The starting design is an 84-residue minibinder directed at an HNH nuclease domain-containing protein from Gammaproteobacteria. Its last strands lie against target helices and a neighbouring loop, with its own loops and tail extending the interface. None of these binders has been made or assayed, and all structures and binding effects are computed.

Target sequence: MAIGTVDTKILWGRAGGRCSKPGCDEDLTSLVASGNYVVGEMAHVIGSKPTAARGTPEGGADTYDNLILLCPTHHTHIDKAPEGTYPVEMLHEWKRNHEAEISSAGKATKFENFDKLNIAVARLLASNKATFDAFGPKSEAAQSDPSSNAYLVWELRRIDKILPNNRKILNLIDANEELIEDMQTIRAIEKFRVHVESYEKHVYQRLDSYQLFPNESSEVFA

Starting binder: MEVLSVKQKNGYAIVRLSDGSVYAPLLSPKDDDDEEKEIEVLEVVDKGYIMIVVIKDPKGDKFVVILFKNNYVAIVVSMNDNSY

Here is the predicted structure of the unmutated complex.
């Protein structure tokens, strides 16, 4: 009765590390002094046992499709509320809408010209670069003590910062394709797209090799 | 809580703890060698909710294994991963 590592990472990544209850959006990856750095809970939509909330005779699966990322407060609400308060379809809608909001960031954003688009993309790239420098494997914190929480923090930042920002960059670009006319820029974008897809798979299932961040992307979006 | 052993088989890092629990996160996706090999444990820190195990595989590559005890989940992070 255990949730697999891949399902765990996919759930946390698609939820952006935030509570899926409408209006909550609590950051579930905040560090606390007590050493409990991850406060999010993977709640079963269909209860894991027949007697659990929203239970069925077969029991709910331990897979991504039957899990929703919630803060402890809202996980407690859905499990302890009177029967019928939080039906299966409501929780599926919460999960679907929240994950769609994370994945669709920037899809409707239009810019007046390429320079405006470029600034928005460059800011997101700079944010990811700063995150990598501050928390990545070569950061001072990670190098000084590998047994500290540094590598947990890095994993969390990949899930809740790097991956969502990469997706938003692609969405901004796709929504403003008519502003991009230079072929060198177009080629750099497609290399970045390959990198984003490859890196996402690597974060979820850790690959022996993946497509590295392309230098061309940092040059054209300055 | 203590780590009794860490062994590599079929690309998985098999981590056995003193309470009898076993975690088997994927360490080397392309490795299908079914012979068990010892993995060097460099450091172990039990932080209660999580346990952090720093390891070095037979090829000399270093990893940080993060064990979430309440969920029985293990995450492996490469110490040499240098892209984002």
């Amino acid at each position: 009765m255990a949730i697999g590592t891949v399902d765990t990472k996919i759930l946390w990544g698609r939820a952006g590390g935030r509570c899926s209850k409408p209006g909550c959006d609590e950051d579930l990856t905040s560090l606390v002094a007590s050493g409990n750095y991850v406060v999010g809970e993977m709640a079963h939509v269909i209860g894991s046992k027949p007697t659990a909330a929203r239970g069925t005779p077969e029991g709910g699966a331990d897979t991504y499709d039957n899990l929703i990322l919630l803060c402890p407060t809202h996980h407690t609400h859905i499990d302890k509320a009177p029967e019928g308060t939080y039906p299966v379809e409501m929780l599926h809608e919460w999960k679907r809408n929240h994950e769609a909001e994370i994945s669709s960031a920037g899809k409707a954003t239009k810019f007046e010209n390429f320079d405006k688009l470029n600034i928005a993309v460059a800011r997101l790239l700079a944010s990811n670069k700063a995150t990598f420098d501050a928390f990545g494997p070569k950061s001072e914190a990670a190098q000084s003590d590998p047994s500290s929480n540094a590598y947990l923090v890095w994993e969390l930042r990949r899930i809740d910062k790097i991956l969502p920002n990469n997706r938003k960059i692609l969405n901004l670009i796709d929504a403003n394709e008519e502003l991009i006319e230079d072929m060198q820029t177009i080629r750099a974008i497609e290399k970045f797209r390959v990198h984003v897809e490859s890196y996402e798979k690597h974060v979820y299932q850790r690959l022996d090799s993946y497509q590295l961040f392309p230098n061309e992307s940092s040059e054209v979006f300055a | 809580m203590e780590v009794l052993s860490v062994k590599q088989k079929n690309g998985y890092a098999i981590v056995r703890l003193s309470d009898g629990s076993v975690y088997a996160p994927l360490l080397s996706p392309k490795d299908d060698d079914d012979e068990e090999k010892e993995i060097e444990v460099l450091e172990v820190v039990d932080k209660g909710y999580i346990m952090i195990v720093v390891i070095k595989d037979p090829k000399g590559d270093k990893f940080v294994v993060i064990l979430f005890k309440n969920n029985y989940v293990a995450i492996v992070v490469s110490m040499n991963d240098n892209s984002y």

Binder strand residues V64, I66, F68, I75 and V77 cover the target helix bearing Y151, L152 and E155. The binder loop around P29 meets target R206 to D208, and the tail reaches target F132.

## Mutant 1: V76I

V76I enlarges a binder strand residue that rests against target R206. Predicted binding is essentially unchanged, and the starting design remains the parent. The isoleucine only grazes target K9, so its extra methyl group appears to add little.

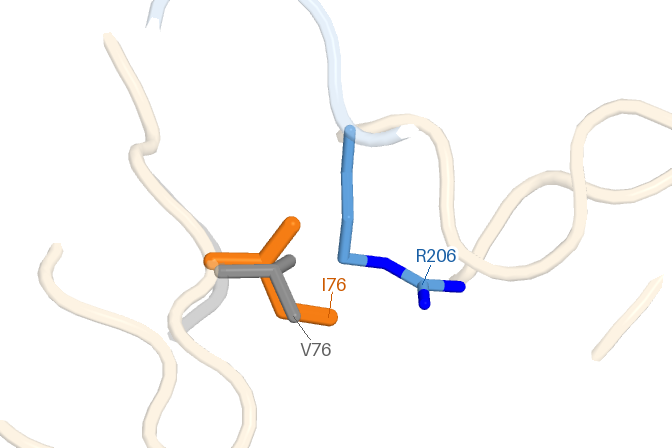
V76I beside target R206, with the old side chain in gray, the new one in orange and the target in blue. These views use one predicted model apiece and draw its polar contacts as dashes; the text goes by what most predictions agree on, which may be fewer bonds.

## Mutant 2: Y84Q

The binder's terminal tyrosine lies against target N128, K129, F132, I162 and F213, and Y84Q replaces its ring with an amide. Predicted affinity falls sharply, so the tyrosine stays. The mutant cannot be placed reliably on the target, but a flexible polar side chain is probably a poor substitute in this partly aromatic site.

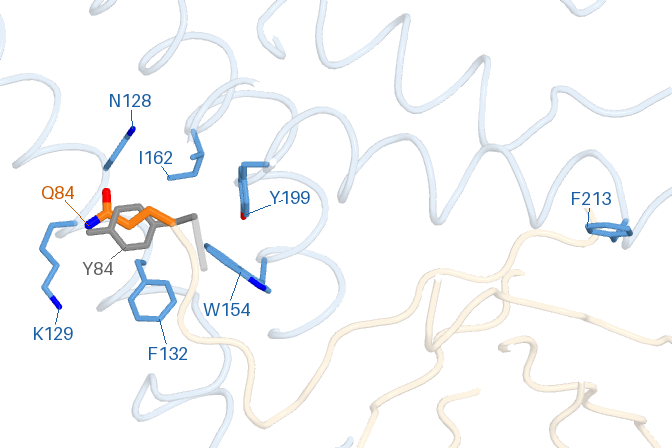
Y84Q with target N128, K129, F132, I162 and F213.

## Mutant 3: I75F

I75F puts a ring on the binder's last strand, where isoleucine touches target K9 and E155. Predicted binding is improved, and this mutant becomes the parent. Phenylalanine keeps those contacts and adds target T5 and T8, suggesting that it better fills the space between the two helices.

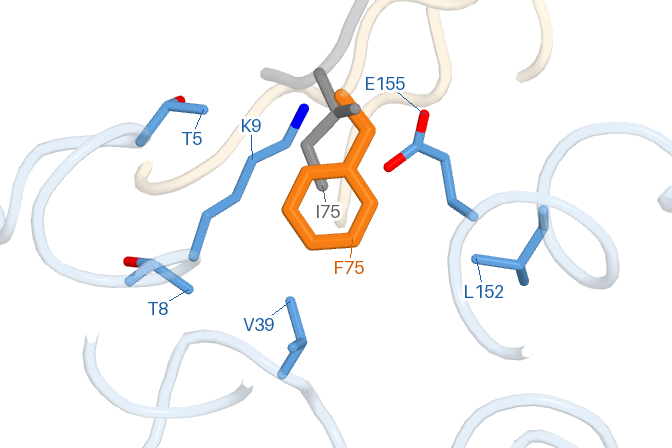
I75F among target T5, T8, K9 and E155.

## Mutant 4: I66Y

Binder I66 projects from a strand onto target Y151 and L152. With I66Y, predicted affinity falls, and the parent is retained. The tyrosine hydrogen-bonds to the target backbone at S148, Y151 and L152, but binder V45, K47 and V54 lose contacts along target P146 to S148. The larger ring may prop the sheet away from that loop.

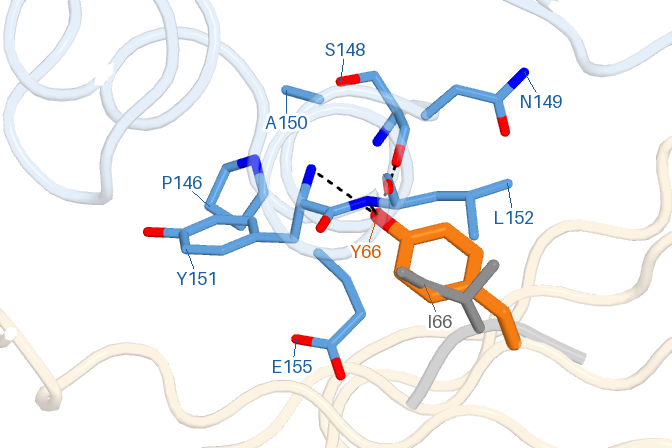
I66Y with target S148, N149, Y151 and L152.

## Mutant 5: Y72K and S78D

Y72K changes a binder loop residue with no lasting target contact, while S78D changes a strand residue that brushes target P137 and R206. Predicted affinity rises, and both swaps enter the parent. Contacts at the two positions stay as they were, though binder P29, Y49 and V76 now meet target L207, Y37 and R206, respectively. Attraction between the aspartate and target R206 is plausible, but neither swap can be credited alone.

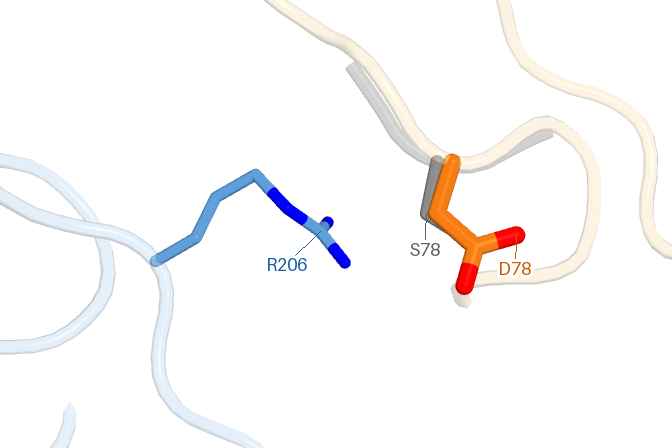
S78D near target R206.

## Mutant 6: E43A and I52H

Binder E43 hydrogen-bonds to target S147 close to the like-charged D145, and binder I52, on the next strand, also touches S147. Combining E43A with I52H leaves predicted binding about the same, and neither is kept. Alanine contacts target P146, while histidine bonds to the P146 backbone and lies against S147 and Y151. Relief of charge repulsion may be offset by the lost bond to S147 or the cost of burying histidine.

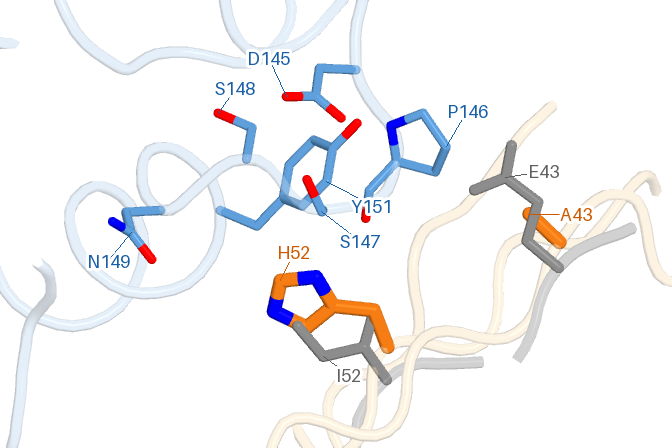
E43A and I52H with target D145, P146, S147 and Y151.

## Mutant 7: F63W and M79Q

F63W enlarges a binder strand residue at the fringe of target R206, and M79Q makes a loop residue polar where it covers target P146 and Y151. Predicted binding is reduced, so the parent stands. Tryptophan settles against R206, and glutamine hydrogen-bonds to Y151 but leaves P146. The backbone bond from binder L27 to R206 also disappears. Either crowding of the arginine or loss of methionine's nonpolar contact could be responsible.

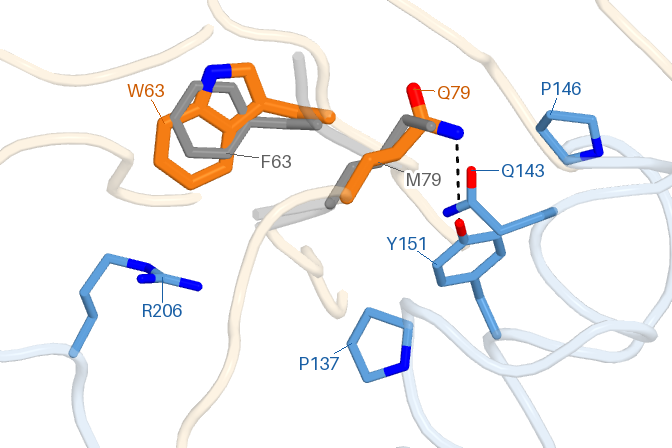
F63W and M79Q with target P146, Y151 and R206.

## Mutant 8: F75R

In the current parent, binder F75 sits among target T5, K9, L152 and E155, and F75R introduces a positive charge there. Predicted affinity falls steeply, and phenylalanine is retained. Arginine touches only E155, and binder A74 loses its backbone hydrogen bond to T5. Despite the nearby glutamate, the site seems to favor nonpolar bulk, and K9 may repel the new charge.

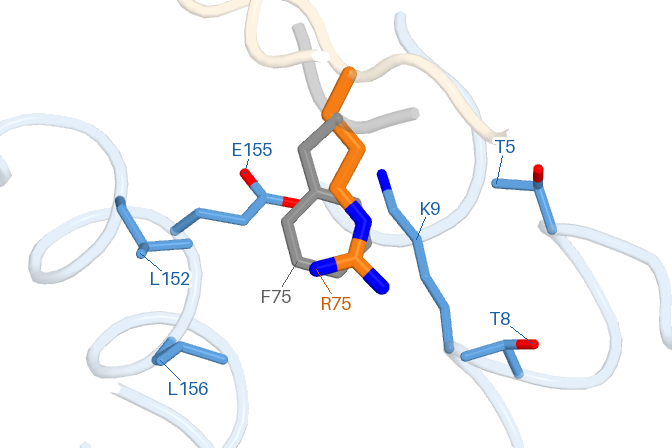
F75R among target T5, K9, L152 and E155.

## Mutant 9: V64M and V76Y

V64M and V76Y enlarge binder strand valines that contact target Y151 and R206, respectively. Predicted binding is greatly reduced, and both swaps are dropped. No dependable bound arrangement emerges, so the new contacts are unknown. Crowding at either position is a possible cause.

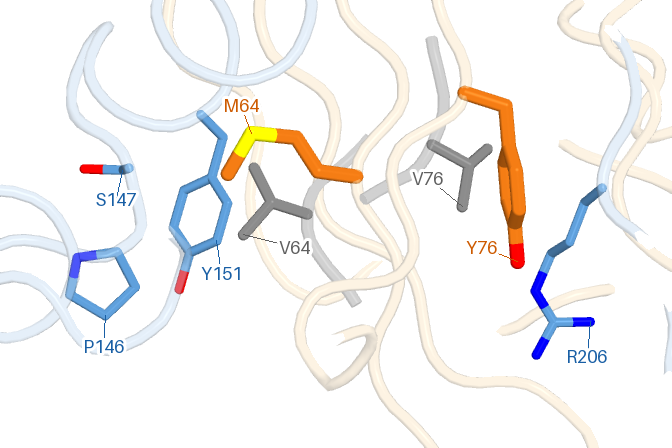
V64M and V76Y with target P146, S147, Y151 and R206.

## Mutant 10: Y49K

Binder loop residue Y49 leans on target Y37 and hydrogen-bonds to the backbone of N36. After Y49K, predicted affinity is much the same, and the parent keeps its tyrosine. Lysine finds no persistent partner, which suggests that these loop contacts contribute little.

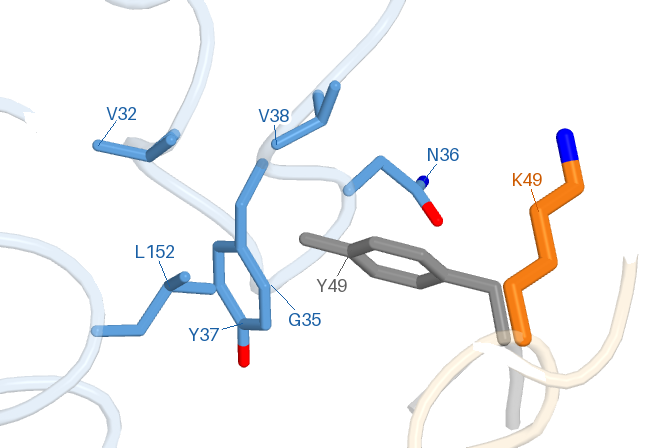
Y49K near target G35, N36 and Y37.

## Mutant 11: K30N and D78S

K30N removes a binder loop lysine that lies against target D208, and D78S restores serine where aspartate skims target P137 and R206. A large fall in predicted affinity follows, leaving the parent in place. Asparagine makes no stable contact, serine remains marginal, and binder L27 loses its backbone bond to R206. Each swap removes a charge near an opposite one on the target, so weaker attraction is a likely cause, though their shares cannot be separated.

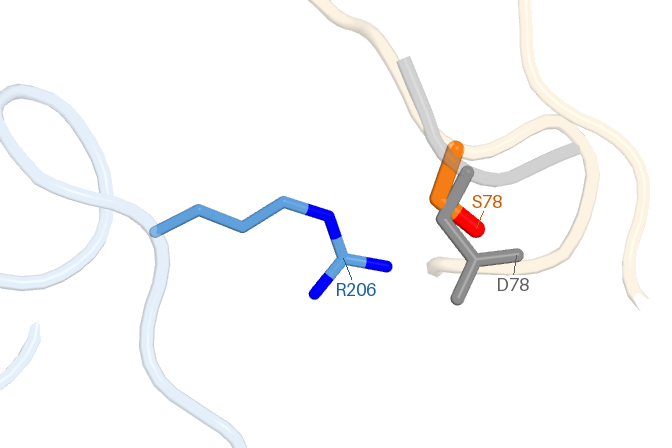
D78S near target R206.

## Mutant 12: E43S and M51I

E43S shortens the binder glutamate that bonds to target S147 near D145, and M51I alters a strand residue with no consistent target contact. Predicted binding is improved, making this the new parent. Serine keeps the S147 bond, isoleucine stays off the interface, and binder Y49 shifts toward target A33 and G35. Shedding the charge while keeping the bond, which alanine could not do, may explain the gain, but M51I could also contribute.

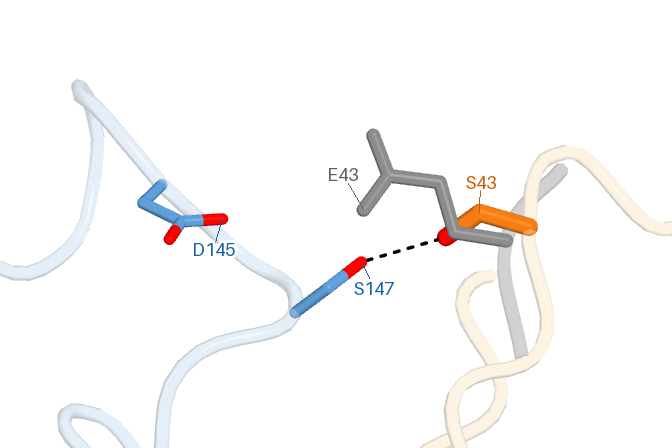
E43S with target D145 and S147.

## Mutant 13: I66Y and N82L

I66Y again replaces the binder isoleucine over target Y151 and L152, now alongside N82L, at a tail residue that hydrogen-bonds to target K138. Predicted affinity falls, and neither swap is adopted. Tyrosine forms the same backbone bonds as before, and binder V45 and K47 again lose contacts with the target loop. Leucine touches target P137 and K138 without the hydrogen bond. Mutant 4 points to the tyrosine as a likely cause, leaving the effect of N82L unresolved.

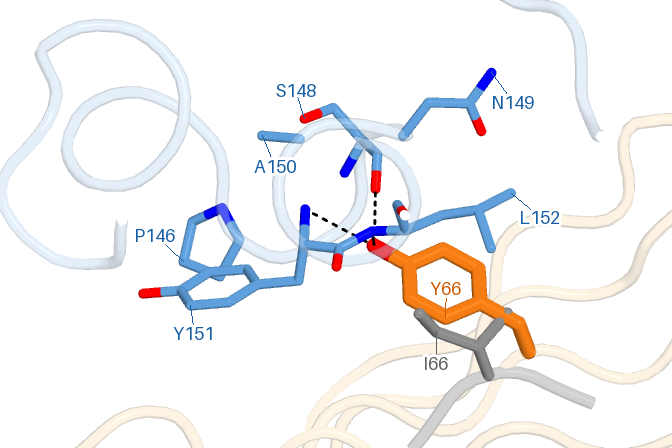
I66Y against target S148, N149, Y151 and L152.

## Mutant 14: P29S and N71L

P29S and N71L alter binder loops, where proline lies along target R206, L207 and D208 and asparagine just reaches target V38 and G40. The pair reduces predicted binding and is not carried forward. Serine hydrogen-bonds to D208 through both backbone and side chain, while leucine only brushes target I3 and M42. The new bonds may not repay the loss of proline's fit and rigidity, although N71L could share the cost.

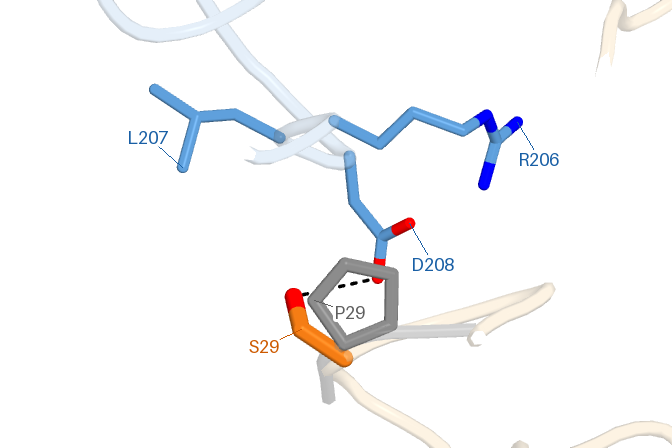
P29S beside target R206, L207 and D208.

## Mutant 15: F63Y and F68Y

F63Y and F68Y add hydroxyls to binder strand residues, the first lightly touching target R206 and the second seated on target V39 and L152. Predicted affinity drops markedly, and the parent is kept. Binder Y63 remains peripheral, whereas Y68 trades the former contacts for target V38. A hydroxyl may be poorly tolerated in that nonpolar patch, but neither swap is examined alone.

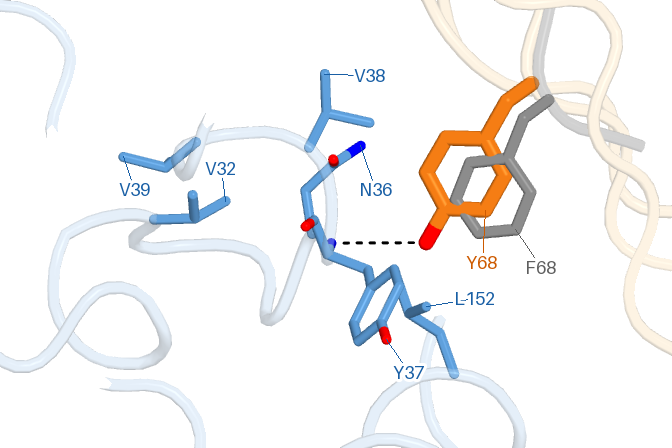
F68Y with target V38, V39 and L152.

## The best design and the target's preferences

Mutant 12 is the best design overall. It carries E43S, M51I, Y72K, I75F and S78D, and its predicted binding is greatly improved over the start, with a confidently modelled interface.

Final binder: MEVLSVKQKNGYAIVRLSDGSVYAPLLSPKDDDDEEKEIEVLSVVDKGYIIIVVIKDPKGDKFVVILFKNNKVAFVVDMNDNSY

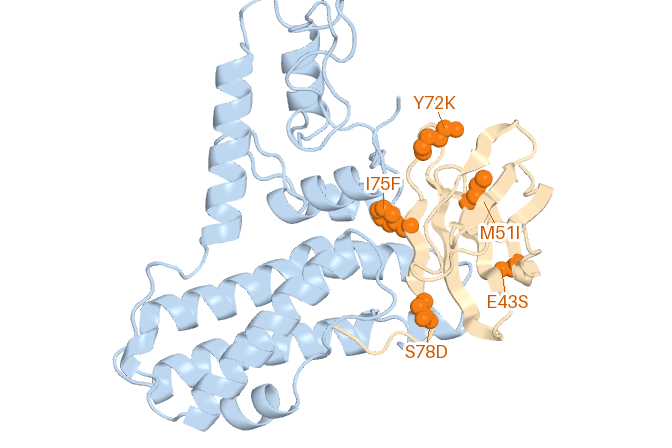
The final complex, with the target in pale blue, the binder in pale orange and side chains that differ from the start as orange spheres.

The predictions favor a nonpolar binder face over target Y151 and L152, with compact side chains at binder positions 64, 66 and 77 and phenylalanine at 68. The clearest single-swap evidence supports phenylalanine at binder 75, between the target helices, isoleucine over tyrosine at 66, and tyrosine at 84 against target F132.

Around this core, paired swaps give more tentative support to a small, neutral hydrogen-bonding residue at binder 43, methionine at 79 and aspartate at 78 near target R206. They likewise support keeping binder P29 and K30 along target R206 to D208.

The changes to avoid, on these predictions, are polar or charged replacements for the rings at binder 75 and 84, and probably much added bulk at 64 and 76 together. Extra hydrogen bonds do not reliably raise predicted affinity when they come at the expense of close nonpolar contact.